# Fitting a minibinder to a mycobacterial DUF222 protein

How does a binder cover a surface where oily side chains lie among charges? Burying hydrocarbon is generally favorable, but a charged group or backbone amide that loses its water needs a new partner. Our target, a DUF222 domain-containing protein from Mycobacteriaceae, poses this problem at a largely helical site. Every structure and every effect on binding described here is computed rather than measured.

Target sequence: MFDGGLPETADLAALSDAELIDAALGWARTENAACARKLAVMAEIFVRRTALPAGDRESWWIDPEAAVVAELAAAQTITRSLASHQAHRGVALRDRLPKVAALFEAGLISEMLVRAIVWRTYLIEDPAVMTAVDAELVERIGVWGGVVDQEDRTGHRRADRTPRSRRVAPRPRRRPKP

Starting binder: DDDDDDDGIELLSIEVRKEEDGREVVTITFDFDDDSITIEIANVAPDDDDEVEIVAYDKDGRVVGRIRRRRR

Structure prediction before any mutation:
Amino acid sequence: MFDGGLPETADLAALSDAELIDAALGWARTENAACARKLAVMAEIFVRRTALPAGDRESWWIDPEAAVVAELAAAQTITRSLASHQAHRGVALRDRLPKVAALFEAGLISEMLVRAIVWRTYLIEDPAVMTAVDAELVERIGVWGGVVDQEDRTGHRRADRTPRSRRVAPRPRRRPKP
Amino acid sequence: DDDDDDDGIELLSIEVRKEEDGREVVTITFDFDDDSITIEIANVAPDDDDEVEIVAYDKDGRVVGRIRRRRR
Repeated sequence: MFDGGLPETADLAALSDAELIDAALGWARTENAACARKLAVMAEIFVRRTALPAGDRESWWIDPEAAVVAELAAAQTITRSLASHQAHRGVALRDRLPKVAALFEAGLISEMLVRAIVWRTYLIEDPAVMTAVDAELVERIGVWGGVVDQEDRTGHRRADRTPRSRRVAPRPRRRPKP
Repeated sequence: DDDDDDDGIELLSIEVRKEEDGREVVTITFDFDDDSITIEIANVAPDDDDEVEIVAYDKDGRVVGRIRRRRR
């Protein structure tokens, strides 16, 4: 994979199978990192608009939360429900899961995994427990994600034992991506 | 796209419960290929929200790690 750029759609026919796999991984990292940044932007404006003093909120005819969510939904051509979930996910990453957020911004985990983590940790109230959960998730996911798995390049059925699943999650015989 | 629509998510479970004594307990399970590890994180005591205990268990339920950490 070339560090300076990823192949564009028009270039794919000329790539080898190995180059296509590398390109898929590189674009996945880019997608994850972009999503992390988008959610951070959404969290910033959400918090800014919804943290206004009660007096300022009372002088408005519209709910500031609903207004910012509607604007974000329109900008992305998505439903308000989805925009609300994205904004809250961004806030959770910022305030409760900063280590998970850093991994996401680095492109190392997908939005699907982030969504699950945010949802499953929603009920945690104790700040010391939350901090420990954030740290343990990043520690274990980083090893799970294979950031140090150079041994796997010879085959996915290696007998050695690692603290994570096989390099491809979970099988190399997966159906082609949609 | 396959038989298992949340492969990576199914390999990670997170359960949160609150004990009757007020302790908050979080159980995280990672399923690694042919092994698994379960991490339990909880307040050390019901009235102590600064210190947690983290216990790691192997697939057979044996303790393979234990640490206490203060939030400070």

The binder has 72 residues, so every residue numbered above 100 belongs to the target. In the starting model, binder strands lie against hydrophobic I117, V129, V133, L137 and W144, charged E136 and R140, and a loop running from L123 to D126. Each round mutates the working design, meaning the best so far, and is judged against it.

## Round 1: L12N and I41Y

L12, on strand 1, rests against I117 and L137. I41, on strand 3, touches V129, A132, V133 and E136. With both mutations, the predicted interface is far worse than the starting one.

The variant cannot be placed reliably, so its contacts are unknown. A polar asparagine and a bulky tyrosine may both fit this hydrophobic surface poorly, but we cannot separate their effects. Neither is kept.

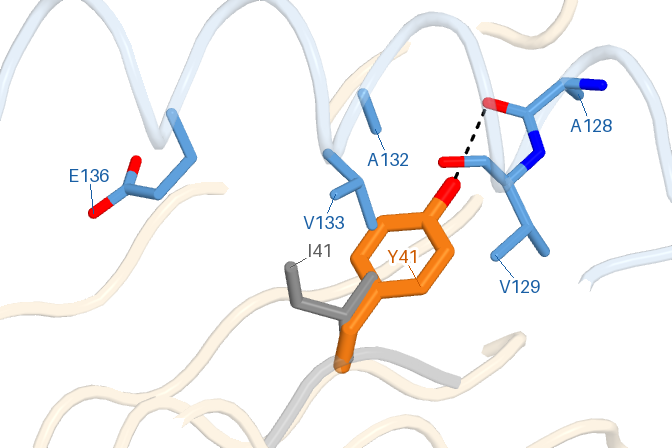
I41Y near target A128, V129, A132, V133 and E136, with the old side chain gray, the new one orange and target residues blue. Dashes in these pictures mark polar contacts in a single prediction; the description keeps to bonds found in a majority of the models.

## Round 2: E10I and A56E

E10, on strand 1, has no consistent partner, while A56, on strand 4, grazes R140. Carrying both mutations, the modelled complex appears more stable, and this becomes the working design.

E56 forms a salt bridge with R140, and I10 brushes W144. As the binder shifts, L11 meets L113 and N43 meets D126, while I9 and L12 lose packing. The new charge pair is a plausible contributor, though it is not tested alone.

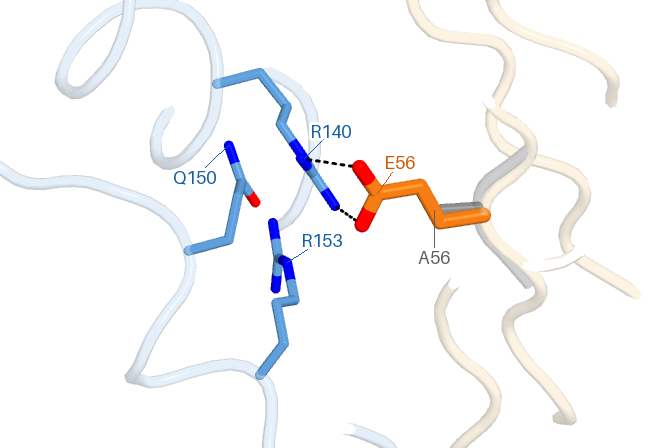
A56E with target R140, Q150 and R153, the old binder superimposed on the new pose.

## Round 3: E24H and F30Q

Both positions lie on strand 2. E24 lies against I124, E125 and D126, hydrogen bonding to the backbone of the last two, while F30 covers L137 and R140. This pair of mutations is predicted to weaken the interaction greatly, and is dropped.

H24 only skims E125, and Q30 only skims R140. The salt bridge from K18 to E125 also disappears. Losing backbone hydrogen bonds and aromatic packing together probably explains the damage.

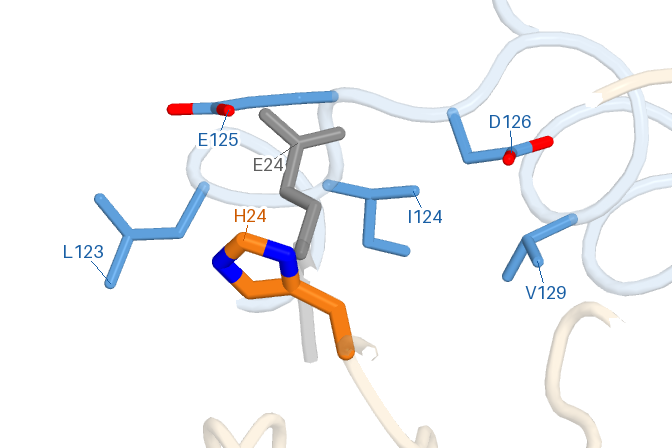
E24H beside target L123, I124, E125, D126 and V129.

## Round 4: D49P

D49, in a binder loop, leans on P127. With proline here, predicted binding is on par with the working design, which stays unchanged.

P49 makes glancing contact with D126 and A128, and N43 leaves D126. The loop seems to tolerate a rigid, uncharged residue without profiting from it.

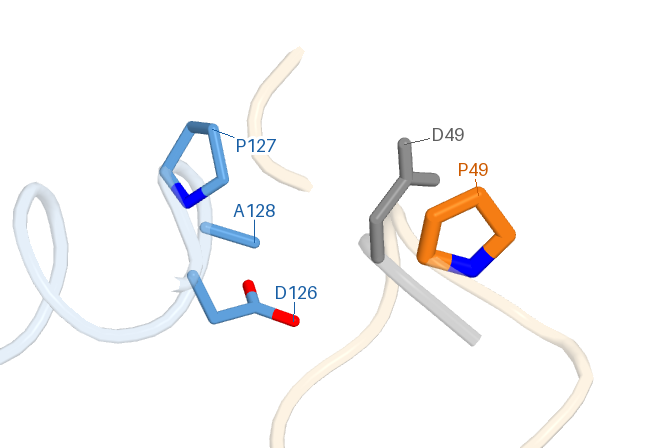
D49P near target D126, P127 and A128.

## Round 5: L11M

L11, on strand 1, touches L113 and I117. The variant behaves in the calculation as an improved binder and is carried forward.

M11 now lies against Q150 and R153. In the shifted pose, I10 reaches V147 and L12 regains I117 and L137, although F30 loses L137. Flexible, unbranched methionine may let the whole strand settle better.

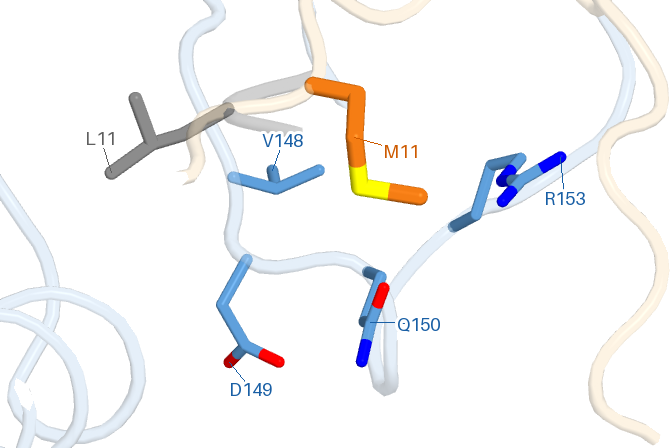
L11M with target V148, D149, Q150 and R153, the old binder overlaid on the new pose.

## Round 6: I41V

On strand 3, I41 currently contacts A132, V133 and E136. The valine variant is predicted to bind neither more strongly nor more weakly, so isoleucine stays.

V41 sits against V129 and V133. A slightly smaller branched side chain apparently serves this patch equally well.

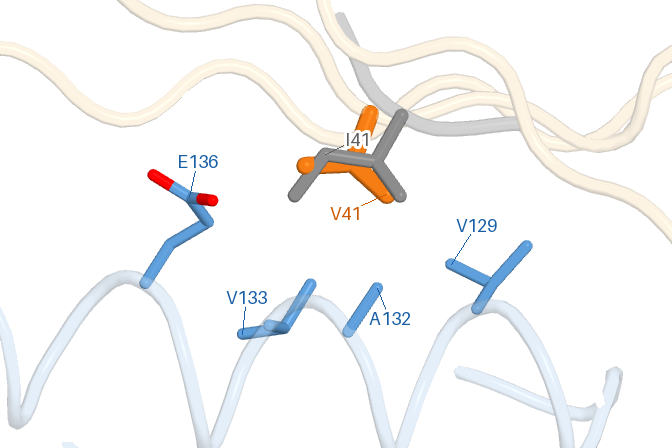
I41V among target V129, A132, V133 and E136.

## Round 7: E24Q, D33I and N43L

E24 holds the target loop's backbone but sits near the like charge of E125. D33, in a loop, has no lasting contact, and N43, on strand 3, touches D126. The predicted interface is better than the working design's, and all three mutations are kept.

Q24 hydrogen bonds to the backbone of L123 and E125, plausibly preserving the grip without the repulsion. L43 adds hydrophobic contact with V129, while I33 finds no partner. No single mutation can be given the credit.

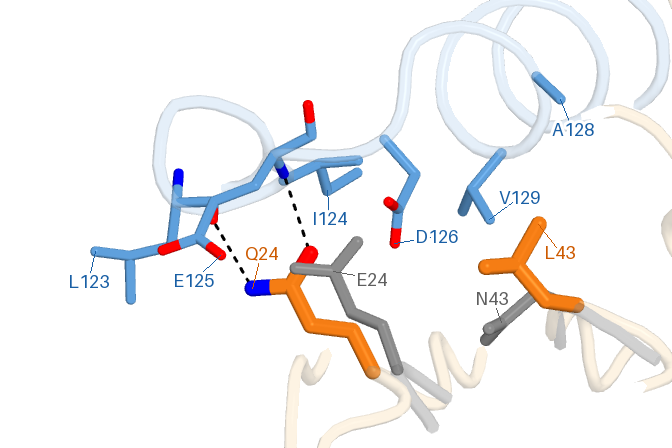
E24Q and N43L with target L123 through D126, A128 and V129, the old binder overlaid on the new pose.

## Round 8: I28L

I28, on strand 2, presses against L137. Carrying leucine, the modelled complex appears about as stable as before, and the mutation is not adopted.

L28 also touches L137, suggesting that either isomer fits. Elsewhere, I39 gains contact with R140, and R69 loses a salt bridge to E136.

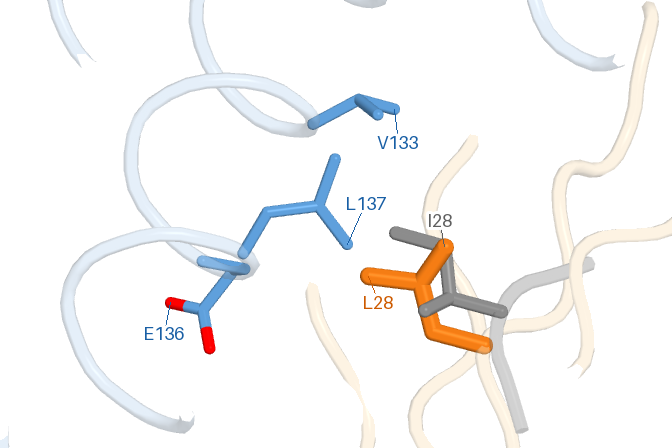
I28L beside target V133, E136 and L137.

## Round 9: R69M

R69, on strand 5, pairs with E136 in the working design. Methionine is predicted to leave the strength of the interaction essentially alone, so arginine remains.

M69 makes no steady contact, and I37 slips off W144. The salt bridge may be worth little because water compensates for its loss.

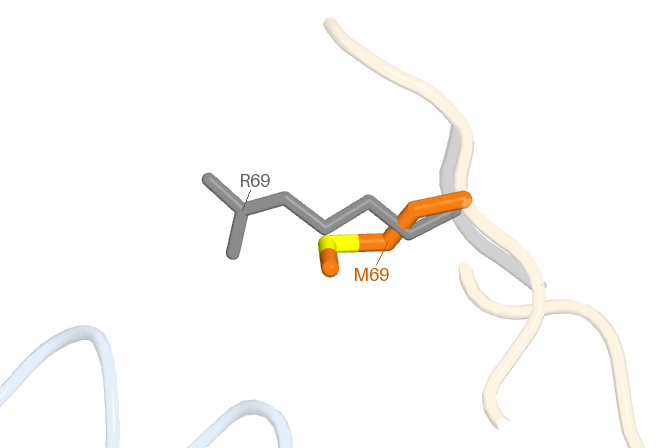
R69M, the old binder overlaid on the new pose, with no target residue near enough to draw.

## Round 10: D7G, I9H and E56L

D7, in the binder's helix, and I9, in a loop, have no regular target partners, whereas E56 pairs with R140. The triple mutant is expected to be a poorer binder and is set aside.

G7 and H9 remain unengaged, and L56 merely grazes R140. The lost salt bridge is the likeliest cause, consistent with round 2, although glycine could also unsettle the helix.

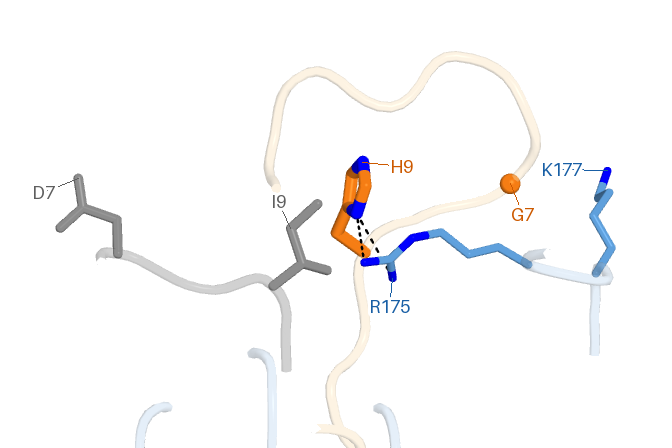
I9H and D7G with target R175 and K177, the old binder superimposed on the new pose.

## Round 11: R69E

This mutation reverses the charge of the strand 5 residue that pairs with E136. The variant is modelled as roughly equivalent to the working design and is not kept.

E69 has no persistent target contact, so it presumably avoids repulsion by staying away. As with methionine, the bridge looks dispensable.

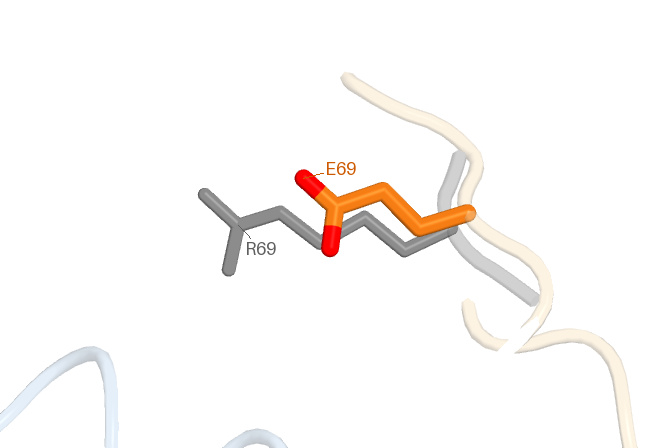
R69E, the old binder superimposed on the new pose, with no target residue within drawing range.

## Round 12: R71I

R71, in the binder's terminal loop, lies against P127 and A128. The isoleucine variant is computed to be neither a stronger nor a weaker binder, and R71 stays.

I71 touches A128 and T131, while I41 loses V129. This looks like an even exchange of packing.

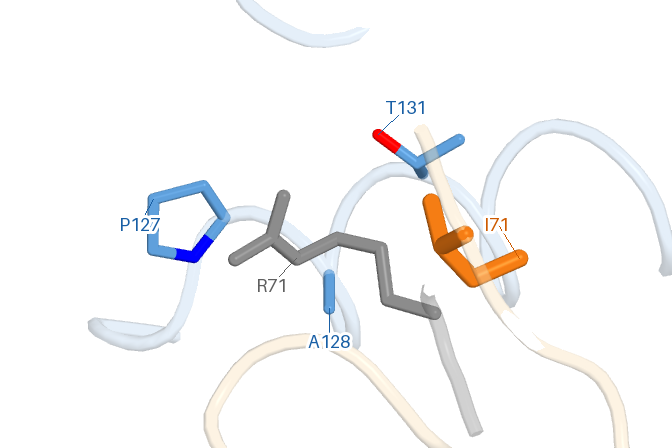
R71I near target P127, A128 and T131.

## Round 13: Q24I

Q24, on strand 2, hydrogen bonds to the backbone of L123 and E125 and rests against I124 and E125. With isoleucine, the predicted interface is worse, so glutamine is retained.

The binder adopts a different pose, with I24 scarcely reaching D126. A hydrocarbon side chain cannot make hydrogen bonds, and this single mutation suggests that those bonds help position the binder.

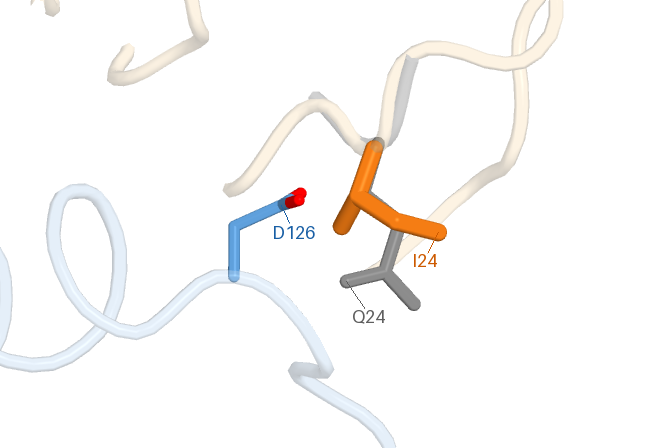
Q24I with target D126, the old binder overlaid on the new pose.

## Round 14: I54R

I54, on strand 4, lies against E136. Carrying arginine, the modelled complex appears about as stable as the working design, which is unchanged.

R54 forms a salt bridge with E136, and nearby isoleucines gain packing. However, R69 loses its own bridge to E136, and R54 sits near positive R140. These effects may cancel.

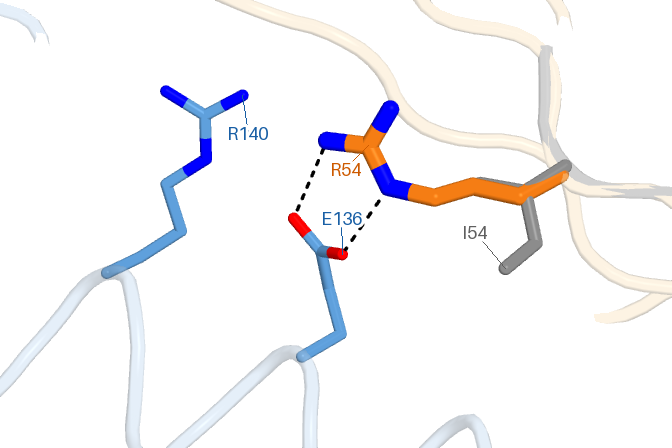
I54R with target E136 and R140, the old binder superimposed on the new pose.

## Round 15: V16I and F32Y

V16, on strand 1, touches I124, and F32, on strand 2, meets W144. Together the mutations leave predicted binding about where it is, and neither is adopted.

I16 additionally reaches L123, while Y32 keeps the packing against W144 and adds a hydrogen bond to it. The contacts do not explain why no gain follows.

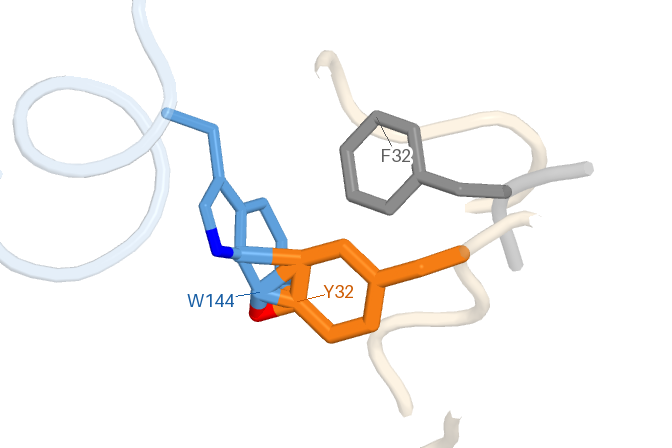
F32Y beside target W144.

## The resulting design

The best design is the one from round 7, which carries E10I, L11M, E24Q, D33I, N43L and A56E. It is predicted to bind far better than the start, and its interface is modelled with confidence.

Final sequence: DDDDDDDGIIMLSIEVRKEEDGRQVVTITFDFIDDSITIEIALVAPDDDDEVEIVEYDKDGRVVGRIRRRRR

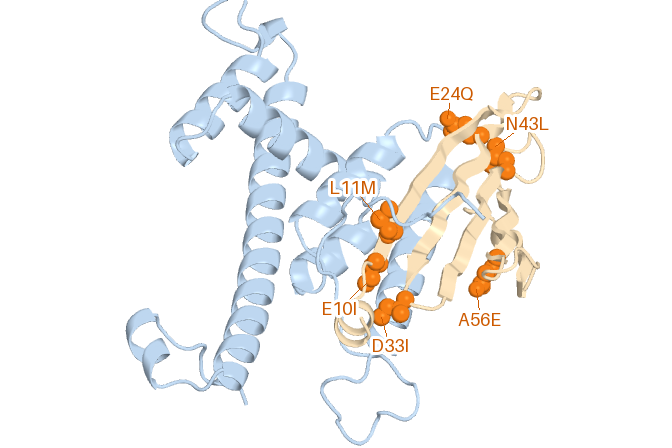
The whole final complex, with the target pale blue, the binder pale orange and side chains that differ from the start as orange spheres.

## What this target wants

The predictions favor a broad hydrophobic sheet face. Aliphatic L12, I14 and I28 cover the area around I117 and L137, while V16, V26, I41, L43 and V52 cover the patch formed by I124, V129 and V133. Aromatic F30 meets L137 and R140, and F32 joins I37 at W144. Methionine is favored over leucine at position 11, perhaps indirectly, since its contacts do not persist in the final model.

Two polar positions appear to matter. Position 24 suits a side chain that can hydrogen bond to the target loop's backbone, with glutamine in the best design. Position 56 suits a glutamate facing R140, though that evidence comes only from combined mutations. Salt bridges to E136 bring no clear benefit, and positions 49, 69 and 71 tolerate the changes tried.

The predictions argue against a purely hydrophobic residue at position 24 and, less certainly, against polar replacements at 12 and 30, a bulky ring at 41, or removing the charge at 56.